Engineer: The target is an SDR family oxidoreductase, with this sequence: MNKTIGILGCGWLGFPLAQRLVAEGYTVKGTTTSASKMQDLQDEGITPFQISLSENGIHGPINEFLAGLETLIINVPPGLRSNPSESYVRKMEHLLEALTTSDVSHVLFVSSTSVYGNADGELTEDAPLMPNTESGRQLAACENLFRNSKAFAVTIIRFGGLIGPDRHPVTMLSGREGLNNGHHPINLIHLEDCIHMIWTILNNSYWGETFNGVYPHHPEKQIYYFEEAQKRGLPAPSYQREPSSNSGKLVRSTNFLNKGHSFTTSVVS

The starting minibinder is: MDFEFDEDLWDELQGESAEEIADVLFEFMVDAYDGSDFDFYDDMKYMASLLESDDAEGLLEFMKALFGGSFR

Predicted complex (target, then binder):
């Protein structure tokens, strides 16, 4: 199968995803905001485009990027750092305008379990969205924005906490004391399973759907992070002994598992 | 009974050291993010850079950007 896939945002997840899709026989266009990274994309057989989104418009050759795409993967985080007043929703509205005038027929929007906020208990993909951070609010708004388009079919994937080579939350927690919510379950996913899920969605044409992307093993934070710190020779984090007033969210990847698929990469090191 | 980032906490943190503000911000980020966002690592790195620069005002503004939706 020789489908052309566009990846908007070839960063930490997007670049290895693009590499995997090239290896699987897709023609891949990928974007970066950095001129110096254009050659890295080209070297891996990814057709490179320098594109950046702002609330005032799109910078770079967006129409050339979208030309000939059947599928666009949107993998751009909100990025609420040095320009906190800049609206992610506005960036995505500009992208939607460009998409509406293109021939793109399928969109995969990479979202986050942050859209569930501090919801409690088991959450399947039909759980109400109750975001309690600005990033979660803007992601939830953008999920709705893309679902309401009639120009393409959209699939949403909501990833839990990302881990992978040289990225694990334990390195940020190490040595901290008095942490909250030690009895809450983890909701993590490995980079390889992010790629596996996206490839599975593409390969099976699962459009118009919503997927939680969280590894189906949910030990308590205090046990999990103690063990992960020990394995790395790091000072373990410690948690308050008092139980939280709630049990925390436990995100179920129900739709992916119900389609008969499985996860391949444990979040336990 | 969870603490939220609101006008009272904003006022309380005015004039505190960058170290104190960063500790509060870290707690909010860890509790709210649950490791679930691509931005988690870049946001932690940005917080660390503000702390290294002793930028208390920058840390407060960053906390407001991330958590101040109802208060803004």
């Amino acid at each position: 199968m020789n489908k052309t896939i566009g990846i908007l945002g070839c960063g930490w997840l997007g670049f290895p995803l693009a590499q995997r899709l090239v290896a699987e026989g897709y023609t891949v266009k990928g974007t970066t905001t950095s001129a110096s990274k254009m050659q890295d994309l080209q070297d891996e057989g990814i057709t490179p485009f320098q594109i950046s989104l702002s609330e005032n418009g799109i910078h770079g050759p967006i129409n050339e990027f979208l030309a000939g795409l059947e599928t666009l993967i949107i993998n751009v985080p909100p990025g609420l750092r040095s320009n906190p007043s800049e609206s992610y929703v506005r960036k995505m509205e500009h992208l939607l305008e460009a998409l509406t005038t293109s021939d793109v027929s399928h969109v995969l929007f990479v979202s986050s379990t942050s859209v569930y906020g501090n919801a409690d208990g088991e959450l399947t993909e039909d759980a109400p969205l109750m975001p309690n951070t600005e990033s979660g609010r803007q992601l939830a708004a953008c999920e709705n924005l893309f679902r309401n388009s009639k120009a393409f079919a959209v699939t949403i994937i909501r990833f839990g906490g990302l881990i992978g080579p040289d990225r694990h939350p334990v390195t940020m927690l190490s040595g901290r004391e008095g942490l909250n919510n030690g009895h809450h379950p983890i909701n993590l996913i490995h980079l390889e399973d992010c790629i596996h899920m996206i490839w599975t969605i593409l390969n099976n044409s699962y459009w118009g759907e919503t997927f939680n992307g969280v590894y189906p093993h949910h030990p308590e934070k205090q046990i999990y992070y103690f063990e992960e710190a020990q394995k790395r020779g790091l000072p373990a984090p410690s948690y308050q002994r008092e139980p939280s007033s709630n049990s925390g969210k436990l995100v179920r990847s129900t739709n992916f598992l119900n389609k008969g698929h499985s996860f391949t990469t444990s979040v336990v090191s | 009974m969870d603490f939220e980032f609101d006008e009272d906490l904003w006022d309380e943190l005015q004039g505190e050291s960058a170290e104190e503000i960063a500790d509060v911000l870290f707690e909010f980020m860890v509790d709210a993010y649950d490791g679930s966002d691509f931005d988690f690592y870049d946001d932690m790195k940005y917080m660390a850079s503000l702390l290294e620069s002793d930028d208390a005002e920058g840390l407060l503004e960053f906390m407001k950007a991330l958590f101040g939706g109802s208060f803004r």

Analyst: All structures and outcomes here are computed predictions, not laboratory measurements.

Engineer: What happens when the binder changes F to M at position 26, D to Y at 37 and Y to Q at 41?

Analyst: Predicted binding is greatly reduced. On the second helix, M26 keeps the target's R176 but loses M172. On the third, Q41 hydrogen-bonds to the backbone of the target's H168 instead of L162, which the loop residue Y37 now touches. Losing two aromatic rings may hurt, but no swap is isolated.

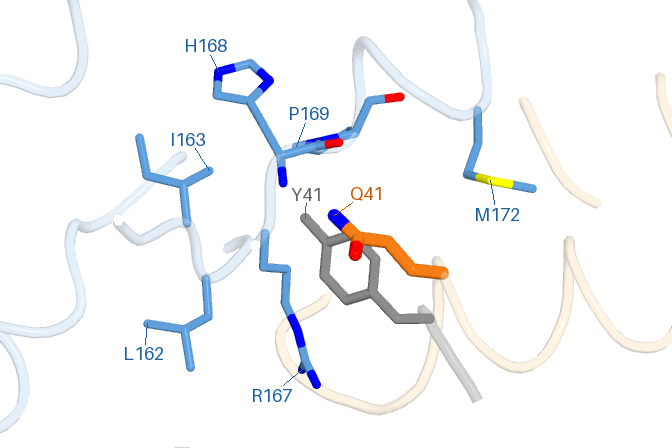
Y to Q at position 41 near the target's L162, R167 and H168, with the old side chain gray, the new orange and target residues blue. Here and below, any dashes link polar atoms that lie close in one sampled model; the discussion ignores those that don't recur across predictions.

Engineer: And D to Y at position 23, F to E at 26 and D to L at 31?

Analyst: The modelled interaction gets far weaker, with no reliable placement of the binder. D23 had a salt bridge to the target's R176, and F26 lay against M172 and R176; removing both could undermine that patch.

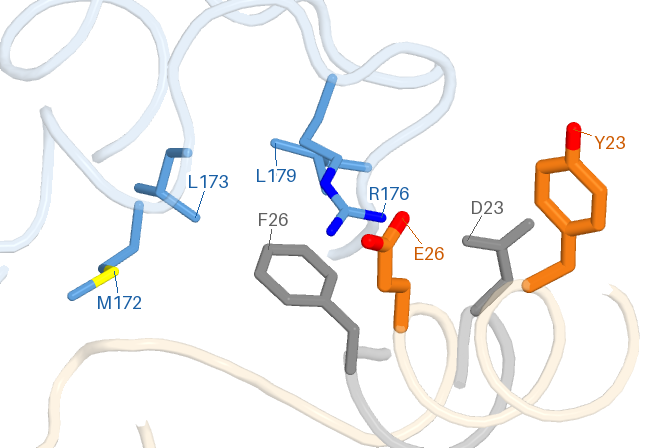
The swaps at 23 and 26, overlaid on the earlier pose, near the target's M172 and R176.

Engineer: What about S to Q at position 36, F to L at 40 and D to E at 43?

Analyst: Predicted binding falls sharply, and the binder docks differently. Q36 bonds to the target's S111 backbone instead of S112, and position 40 leaves the hydrophobic P169 and M172 for L80. E43 preserves the salt bridge to the target's R81.

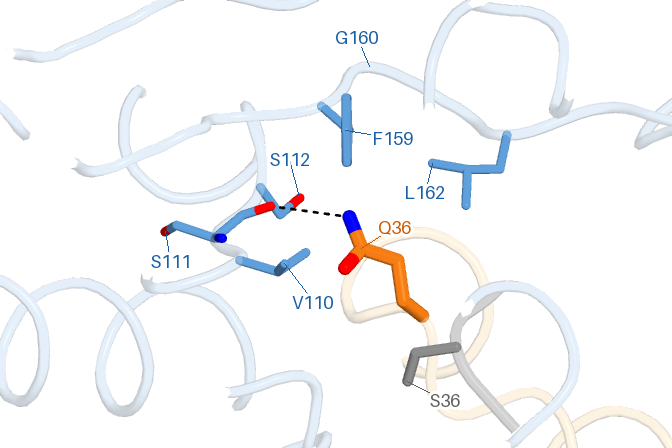
S to Q at position 36 near the target's S111 and L162, with the old binder overlaid on the new pose.

Engineer: How do S to H at position 36, F to E at 40 and Y to F at 41 fare?

Analyst: Predicted binding is much reduced, and the binder's position is uncertain. Plausibly, a charge at 40 suits the target's P169 and M172 poorly, while F41 lacks a hydroxyl to offer the target's L162 backbone.

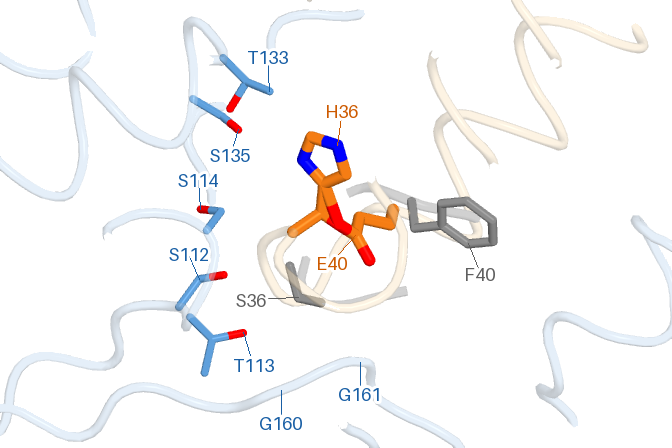
The swaps at 36 and 40 near the target's S112, S135 and G161.

Engineer: And D to G at position 34?

Analyst: The modelled interaction gets weaker. This loop position trades a salt bridge with the target's K221 for a backbone hydrogen bond, and the binder shifts. Lost charge and extra flexibility could both contribute.

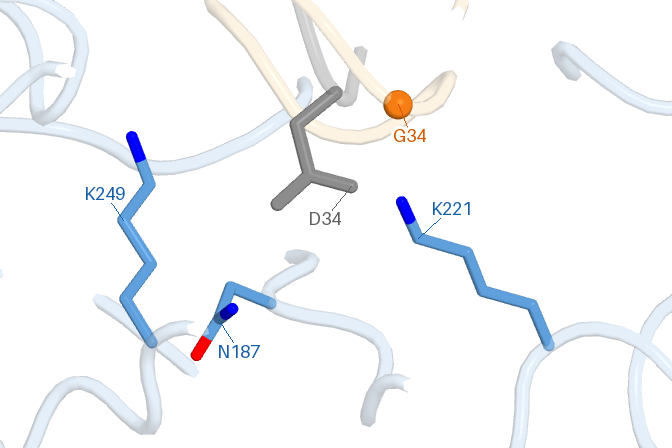
D to G at position 34 near the target's K221.

Engineer: What follows from Y to D at position 41, D to Y at 43 and F to S at 67?

Analyst: A large drop in predicted binding, without a dependable docking arrangement. The swaps remove rings that rested against the target's R167, H168 and T133, plus an acid paired with R81. Their separate costs are unknown.

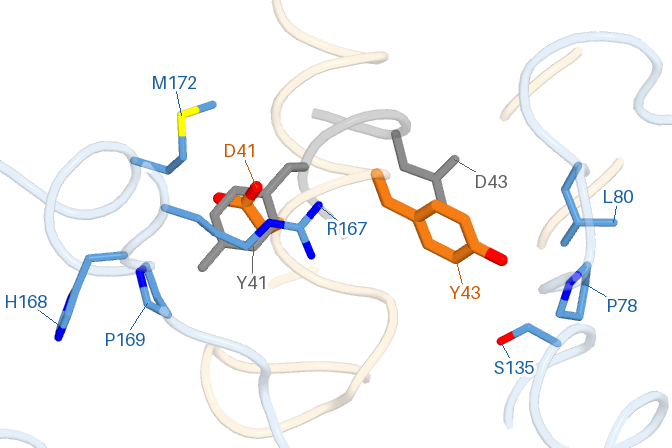
The swaps at 41 and 43 near the target's L80, R167 and H168.

Engineer: What about F to E at position 26, E to N at 27 and Y to F at 46?

Analyst: Predicted binding is reduced. E26 forms a salt bridge with the target's R176, but D23 loses its own, so the pairing seems merely relocated, while 26 gives up the target's M172. N27 makes no lasting contact, and F46 stays against the target's R81.

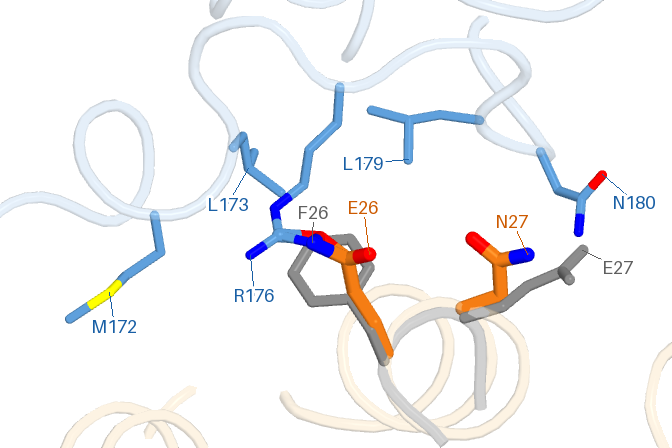
The swaps at 26 and 27 near the target's M172, R176 and N180.

Engineer: And S to D at position 36?

Analyst: Predicted binding is improved, and this variant becomes the template. Serine had a backbone hydrogen bond with the target's S112. With the binder shifted, aspartate pairs with the target's K221, hydrogen-bonds to Y225 and touches L188, while the binder's D34 gains the target's H184. A second acid beside that lysine probably helps anchor the loop.

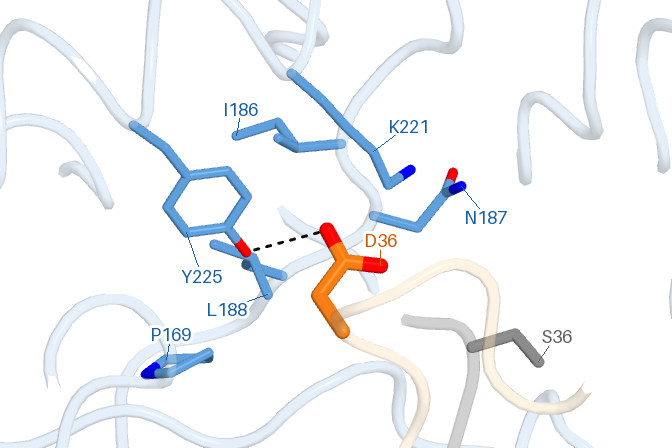
S to D at position 36 near the target's L188, K221 and Y225, with the old binder overlaid on the new pose.

Engineer: How does D to S at position 37 fare?

Analyst: The modelled interaction weakens. In the new template, D37 has a salt bridge with the target's K249 and hydrogen bonds to T113 and S114. Serine, shorter and uncharged, only grazes this area.

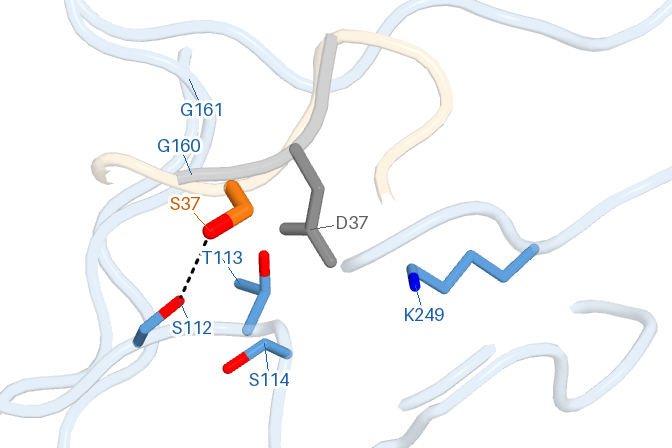
D to S at position 37 near the target's T113, S114 and K249.

Engineer: And Y to L at position 33?

Analyst: Predicted binding is reduced. Tyrosine, on the second helix, rests against the target's T133, which leucine scarcely reaches. The binder's D34 also loses the target's H184, so the ring may help position the loop.

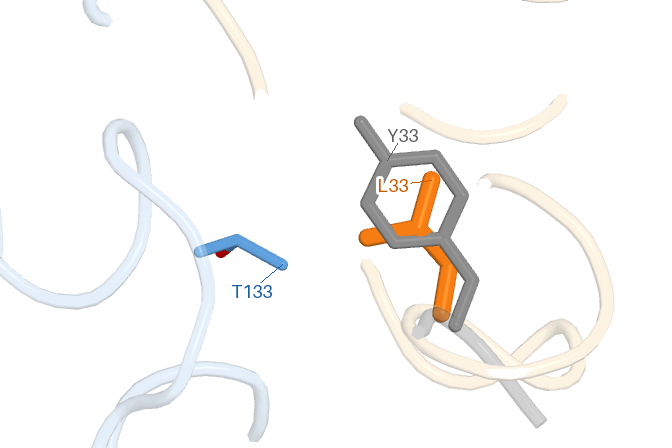
Y to L at position 33 beside the target's T133.

Engineer: What about F to A at position 26, D to Q at 36 and D to R at 37?

Analyst: The modelled interaction is much weaker. The salt bridges from 36 and 37 to the target's K221 and K249 disappear, and the binder shifts, with R37 turning to the target's P77 and V110. A26 also loses the target's R176 and L179. Stripping acids from a loop facing lysines is a likely contributor.

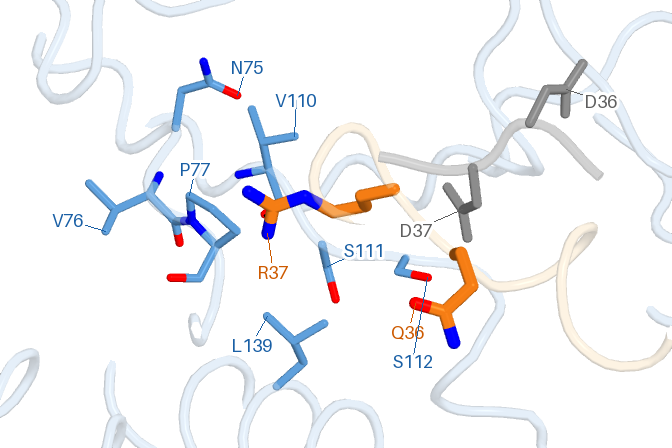
The swaps at 36 and 37 near the target's P77, V110 and S112, with the old binder overlaid on the new pose.

Engineer: And F to Y at position 26, A to L at 32 and D to V at 43?

Analyst: Predicted binding drops steeply, and no trustworthy arrangement emerges. Valine cannot keep the salt bridge to the target's R81, and the other swaps add bulk near its L179 and T133. Any of them could matter.

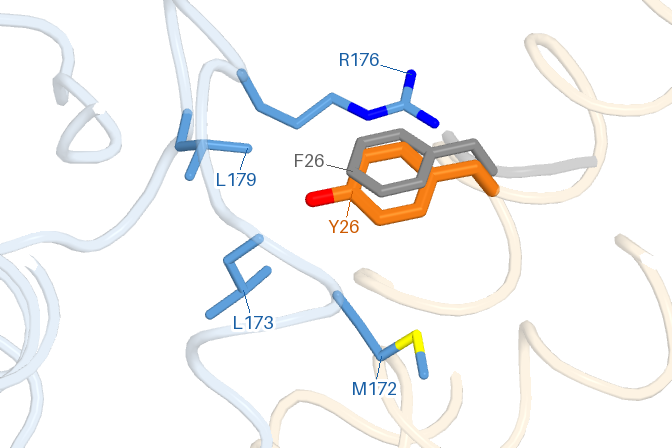
F to Y at position 26, overlaid on the earlier pose, near the target's R176 and L179.

Engineer: What comes of D to A at position 8, D to E at 39 and L to Q at 66?

Analyst: The modelled interaction gets stronger, and the template takes all three swaps. On the fourth helix, Q66 retains leucine's contacts with the target's L80 and E134, while adding T133 and hydrogen bonds to E134 and S135. An amide, which both donates and accepts hydrogen bonds, seems suited to this polar spot. Position 39 switches from the target's S135 to S112, and 8 has no steady contact before or after. The gain cannot be assigned to one swap.

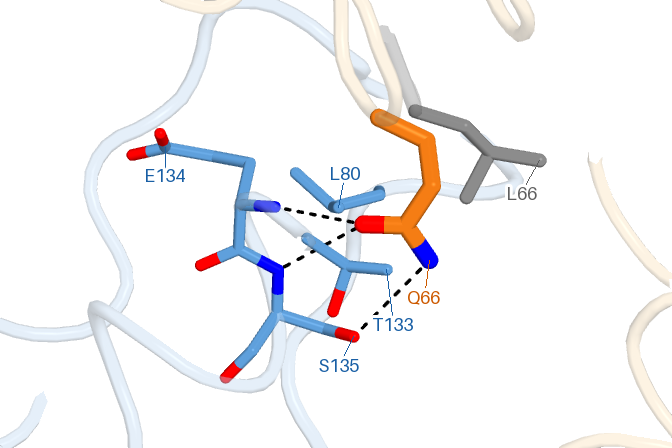
L to Q at position 66 near the target's L80, T133, E134 and S135.

Engineer: And Y to F at position 46?

Analyst: Predicted binding is essentially unchanged, so the template stays. The ring still lies against the target's R81, and the lost hydrogen bond to its backbone appears dispensable.

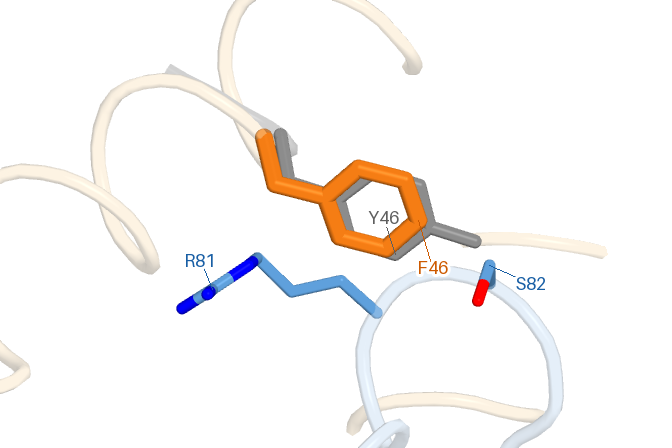
Y to F at position 46 beside the target's R81 and S82.

Engineer: How about A to S at position 32, F to I at 38 and Q to H at 66?

Analyst: Predicted binding is greatly reduced. H66 holds the target's L80 but loses the hydrogen bonds to E134 and S135, a possible cause. I38 touches the target's S112, F159 and L162 as phenylalanine did, though perhaps less snugly, and S32 remains marginal.

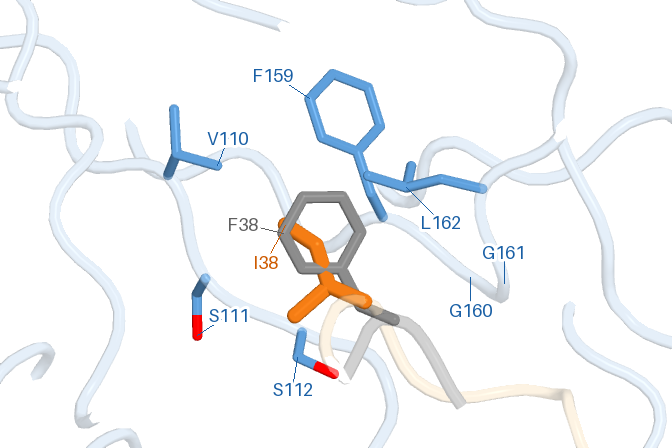
F to I at position 38 near the target's S112, F159 and L162.

Engineer: And F to Y at position 40?

Analyst: The modelled interaction gets weaker. Phenylalanine nestles against the target's P169, M172 and L173, whereas tyrosine makes only glancing contact. This hydrophobic patch apparently accommodates a hydroxyl poorly.

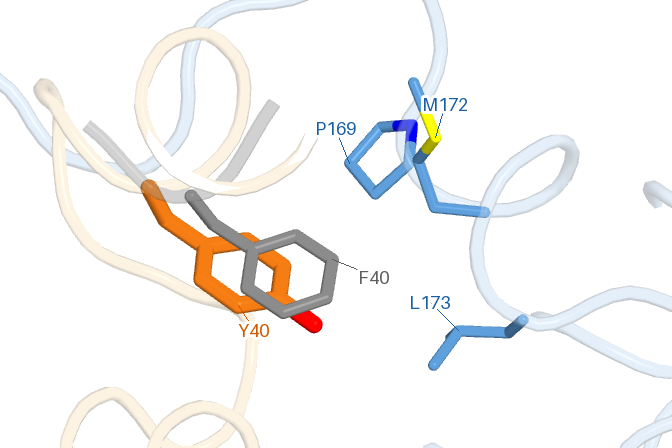
F to Y at position 40 near the target's P169, M172 and L173.

Engineer: What about F to Y at position 26, D to F at 36 and D to N at 42?

Analyst: Predicted binding falls a long way. F36 leaves the target's K221 for P169 and L173, N42 loses a salt bridge with the target's R167, and Y26 gains a bond to the target's M172 backbone but loses L179. The new contacts seemingly cannot replace the charge pairs.

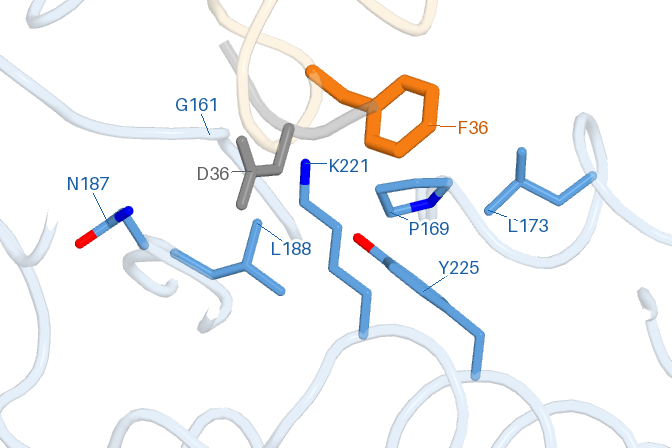
D to F at position 36 near the target's P169, L173 and K221.

Engineer: Which design is best overall?

Analyst: The template carrying D to A at position 8, S to D at 36, D to E at 39 and L to Q at 66. Its predicted binding is greatly improved over the start, with a confidently modelled interface. Its sequence is: MDFEFDEALWDELQGESAEEIADVLFEFMVDAYDGDDFEFYDDMKYMASLLESDDAEGLLEFMKAQFGGSFR

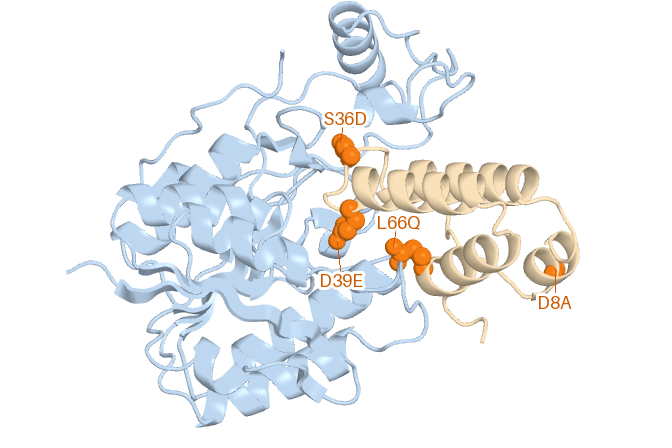
The final complex, with the target pale blue, the binder pale orange and changed side chains as orange spheres.

Engineer: What does this target want from a binder?

Analyst: The predictions favor an acidic loop, with aspartates at 34 and 36 facing the target's K221 and at 37 facing K249. They also favor phenylalanine at 40 against the target's P169, M172 and L173, and tyrosine at 33 against T133. Single swaps support each of these, and show that either tyrosine or phenylalanine serves at 46.

Less certainly, since the evidence comes from combined swaps, they favor the binder's aromatic F26, F38 and Y41, acids at 42 and 43 for the target's R167 and R81, and glutamine at 66 for its E134 and S135. They argue against neutralizing the loop's acids, trading the interface rings for smaller side chains, or putting polar groups at 40.